The target is Cia2, a protein from Giardia. Its binding site is a mostly helical surface where hydrophobic side chains lie among charged ones.

Target sequence: MAPHAPYTAGPFFNRGRPEDYEPITPEEVFDIIRSVRDPEHMNMTLEDLRVVNLNDITVMDEQGLVRVVYTPTTPTCSLGSIIGLSLKIKLDRCLPRRFCSVVYCKDGTHENAISLNKQINDKERALAALTNKNIASVVNTAIRI

Starting minibinder, 72 residues: SYEKLYELAEEVVEMILDGESEESIKEAIYEFLDEHFGISEEELEEDPEFGKRIINDILDEAWYILIDLLVN

The binder meets this site mainly through helix 4. Every structure and binding outcome here comes from computation, not experiment. Each design is made from, and compared with, the working design, meaning the best one so far.

How does the D57E substitution alter the binder's interaction with Cia2?

The predicted interaction is essentially unaltered. On binder helix 4, D57 hydrogen-bonds to the backbone of target G10 and lies against G10 and F13. The longer glutamate holds no steady contact, which suggests these interactions add little. D57 stays.

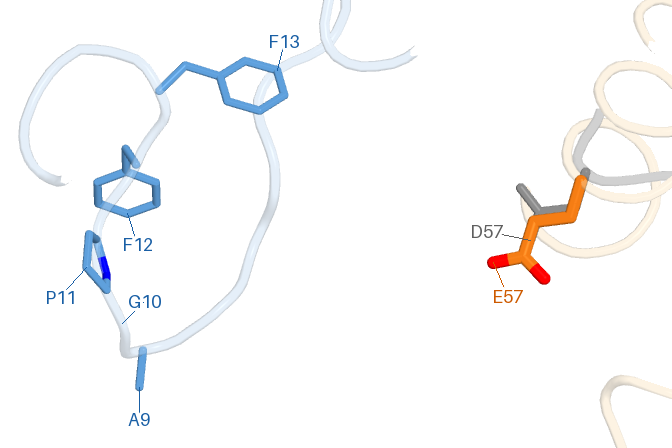
D57E near target G10 and F13, with the old side chain gray, the new one orange and target residues blue. Dashes in these pictures mark polar contacts in a single prediction; the description keeps to bonds found in a majority of the models.

Is L5V an upgrade?

No, it is a predicted sidegrade and is not kept. On helix 1, L5 rests against target F12 and F13, which the shorter valine lets go. Elsewhere, binder I16 reaches target L130 and binder K26 forms a salt bridge with target E124, possibly offsetting the loss.

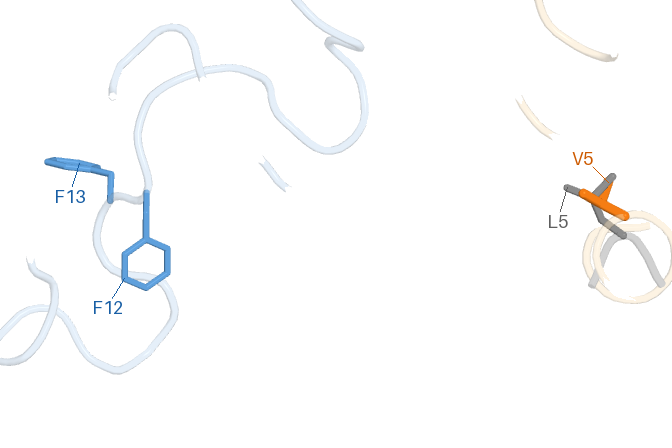
L5V beside target F12 and F13.

Does D68Y make a better binder, a worse one or an equivalent?

An equivalent, as modelled, so D68 remains. Either side chain at this helix 4 position only grazes target R93. The salt bridge from binder K26 to target E124 appears, while that from binder D60 to target R97 disappears.

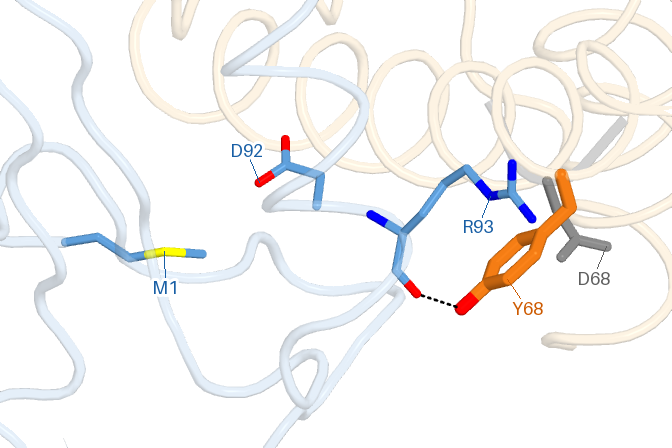
D68Y with target D92 and R93.

True or false: the design with Y6K and F37L binds about as well as the working design?

True, by prediction, and neither is kept. Binder position 6 has no steady target contact before or after. On helix 2, leucine gives up the contact F37 makes with target F12, while binder K26 again pairs with target E124.

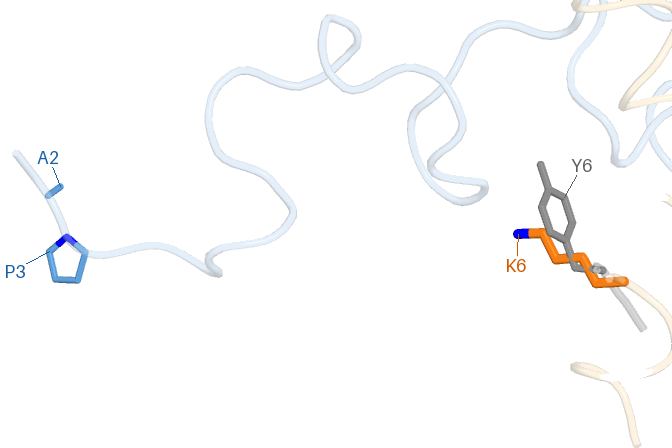
Y6K with target A2 and P3.

What do F37W and Y64A together do to complex formation?

It is predicted to be strongly disfavoured, and both are dropped. The binder can no longer be placed with confidence, so its new contacts are unknown. Alanine removes the helix 4 ring that lies against target D92 and R97, while tryptophan enlarges the side chain that meets target F12. Either change, or both, could be responsible.

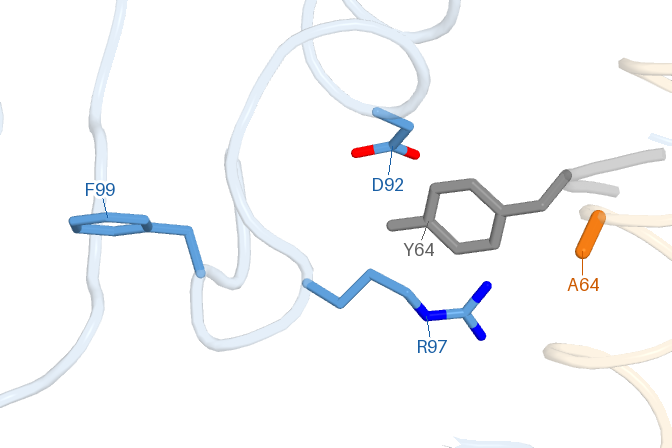
Y64A with target D92, R97 and F99.

How do I16M and F37V alter the interaction?

The predicted interaction is enhanced, and both enter the working design. On helix 1, M16 touches target L127 and T131 just as isoleucine does, while V37 loses target F12. Flexible, unbranched methionine may fit that surface more comfortably, but this pair alone cannot assign the credit.

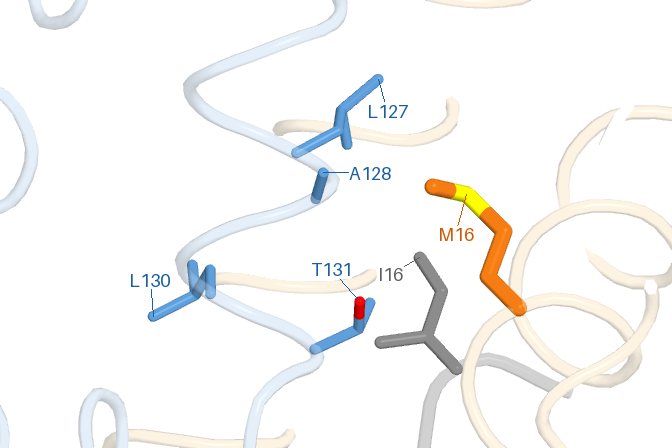
I16M beside target L127 and T131.

Is Y2L with L17T an upgrade?

No, a predicted downgrade, so neither helix 1 substitution stays. Binder position 2 loses its contact with target F13, and position 17 still only brushes target T131. Binder W63 gains target L85, and binder I67 gains a backbone hydrogen bond to target R93. The cost could lie in the lost aromatic ring or in threonine's poorer fit to a helix.

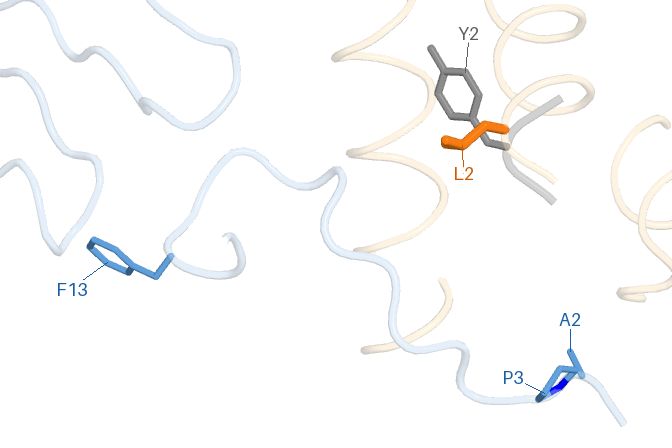
Y2L with target A2, P3 and F13.

With L17F and I67L, is the binder better, worse or equivalent?

Worse, as computed, and both are set aside. F17 now rests on target T131, L67 keeps isoleucine's contacts with target I89, D92 and R93, and binder L66 gains target L127. These contacts do not explain the decline.

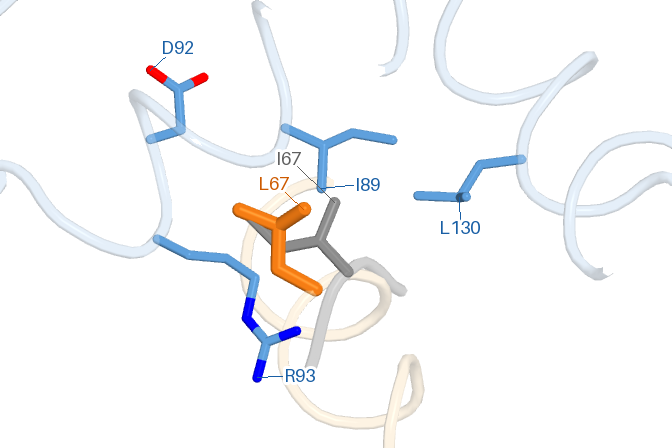
I67L among target I89, D92, R93 and L130.

Is it true that the L66M design and the working design bind about equally?

No, L66M is predicted to bind better and is carried forward. On helix 4, L66 touches target L130, whereas methionine spans both L127 and L130. Its longer reach plausibly suits this hydrophobic patch. Binder W63 also gains target L85, while binder L59 loses target L127.

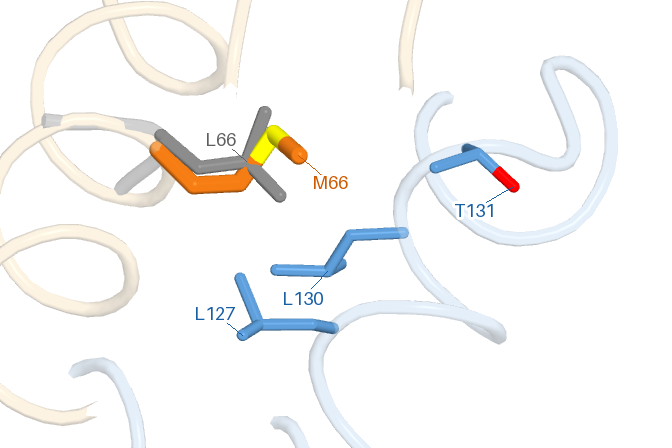
L66M beside target L127, L130 and T131.

What effect does Y6Q have on complex formation?

It is predicted to leave it about the same, so Y6 stays. Neither side chain at this helix 1 position holds on to the target, and added packing between binder W63 and target D92 brings no evident benefit.

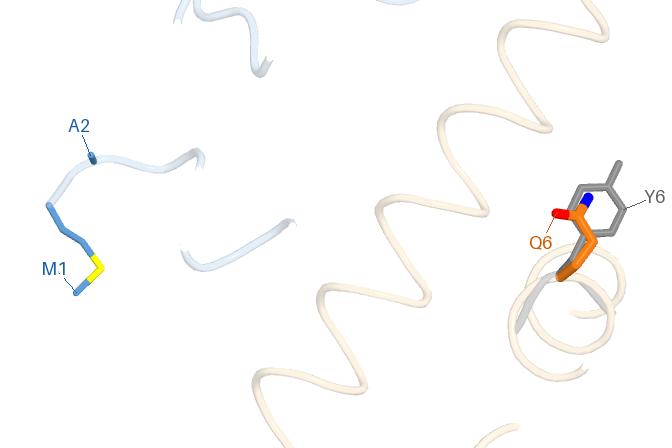
Y6Q with target M1 and A2.

How does M66F change the interaction?

The modelled interaction is greatly diminished, and M66 is retained. Phenylalanine still meets target L127 and L130, but along the binder's helix 4, L59 loses target E124, W63 loses target L85 and L70 loses target L130. The rigid, bulky ring may keep the helix from seating properly.

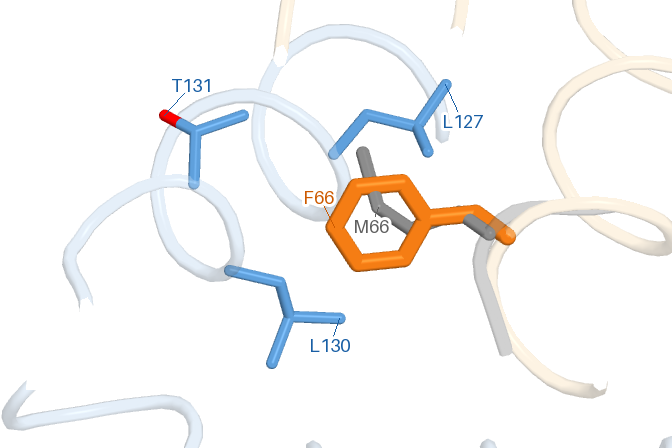
M66F beside target L127, L130 and T131.

Is M16I an upgrade?

No, it is a large predicted downgrade, and M16 stays. Isoleucine keeps target L127 but loses T131, and binder W63 loses target L85. Because binder V37 remains in place, this reversal indicates that methionine itself matters in the working design.

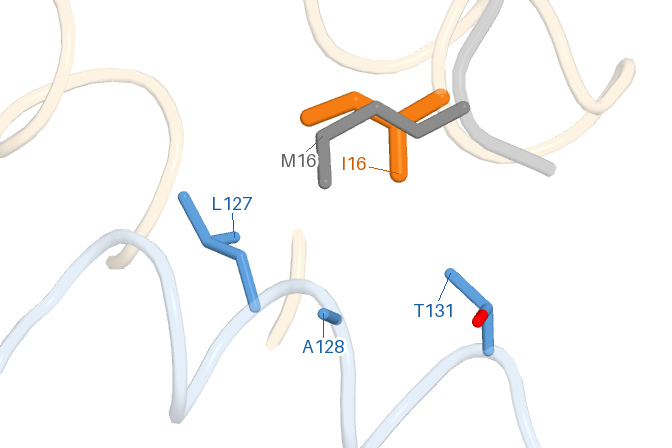
M16I with target L127, A128 and T131.

Does V71F give a better, worse or equivalent binder?

A better one, by prediction, and it becomes the working design. Near the end of helix 4, valine reaches target R93 and I143. Phenylalanine keeps both and adds target I89, L130, A136, V139 and N140, plus a backbone hydrogen bond to R93. The ring appears to fill a largely hydrophobic pocket, outweighing the contacts lost between binder M16 and target T131 and between binder W63 and target L85.

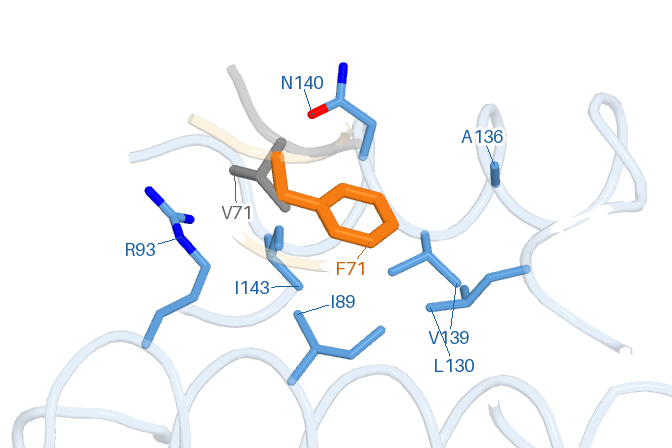
V71F among target I89, R93, L130, A136, V139, N140 and I143.

True or false: with F71 in place, M16I leaves binding about the same?

False; it is predicted to bind worse, so M16 is kept. Both side chains now touch only target L127, and the contacts do not account for the difference. Methionine's advantage may come from its shape or flexibility more than from reaching target T131.

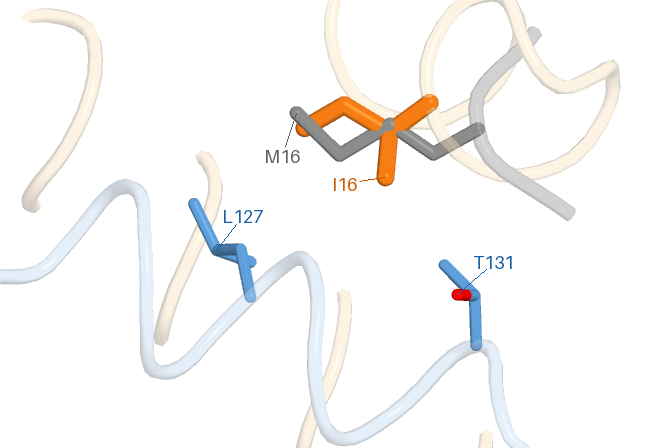
M16I beside target L127 and T131.

How does K26Y affect complex formation?

Complex formation is expected to be largely unaffected, and K26 remains. In the working design this helix 2 lysine has no steady target contact, whereas tyrosine leans on target E124 and hydrogen-bonds to it. The new bond may do little more than replace bonds to water.

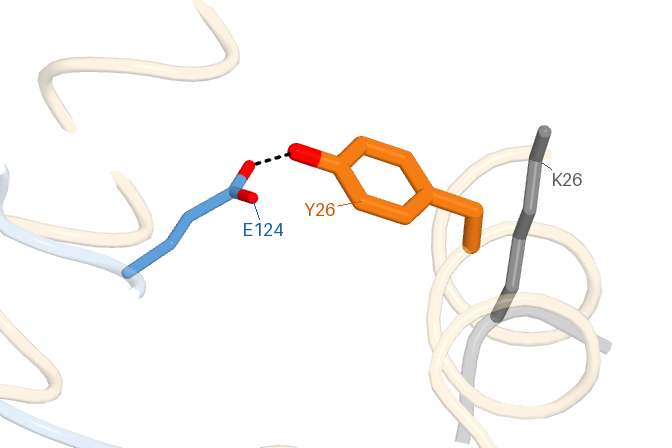
K26Y beside target E124.

How does N56D alter the interaction?

The computed interaction stays about the same, and the substitution is not adopted. Although position 56 is on helix 4, neither asparagine nor negatively charged aspartate makes lasting contact with the target.

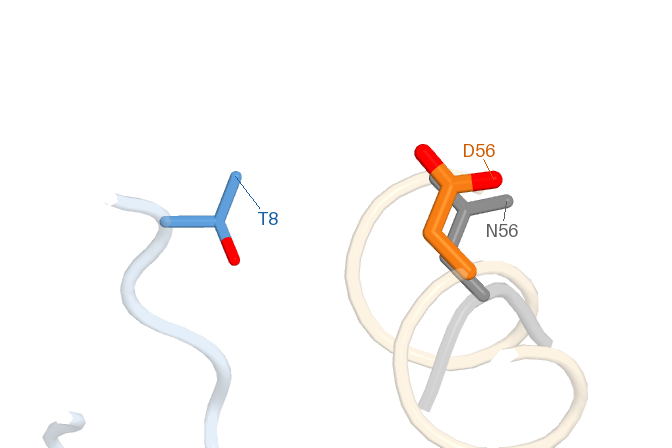
N56D with target T8.

The best design overall carries I16M, F37V, L66M and V71F. It is predicted to bind far better than the start, with a confidently modelled interface.

Final sequence: SYEKLYELAEEVVEMMLDGESEESIKEAIYEFLDEHVGISEEELEEDPEFGKRIINDILDEAWYIMIDLLFN

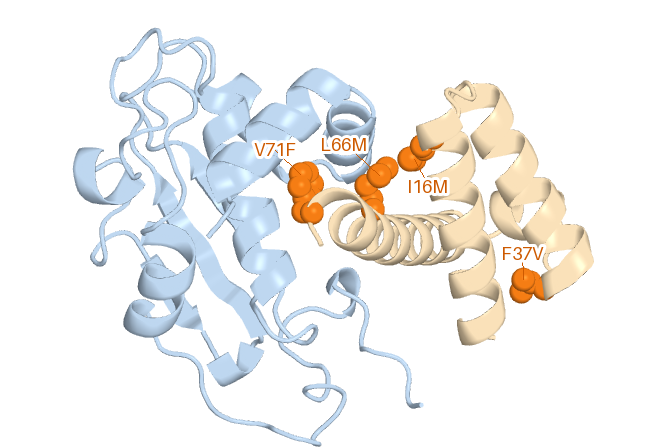
The whole final complex, with the target pale blue, the binder pale orange and side chains that differ from the start as orange spheres.

What does Cia2 want from a binder?

The predictions favour a helix with a hydrophobic face and an acidic edge. Binder W63 lies among target K88, I89, A126, L127 and L130 and hydrogen-bonds to D92, with binder L59, Y64, I67 and L70 extending the face. Binder D60 forms salt bridges with target R97 and K123, and binder E61 with target R97. None of these binder positions is varied alone, so their roles rest on modelled contacts.

The clearest predicted preferences concern shape: an aromatic ring at binder position 71 for the pocket by target V139 and I143, and flexible methionines at 16 and 66 against the patch around target L127. Isoleucine at 16 and phenylalanine at 66 are disfavoured, as are the pairs F37W with Y64A, Y2L with L17T, and L17F with I67L. The substitutions tried at binder positions 5, 6, 26, 56, 57 and 68 make little predicted difference, even where they add a contact.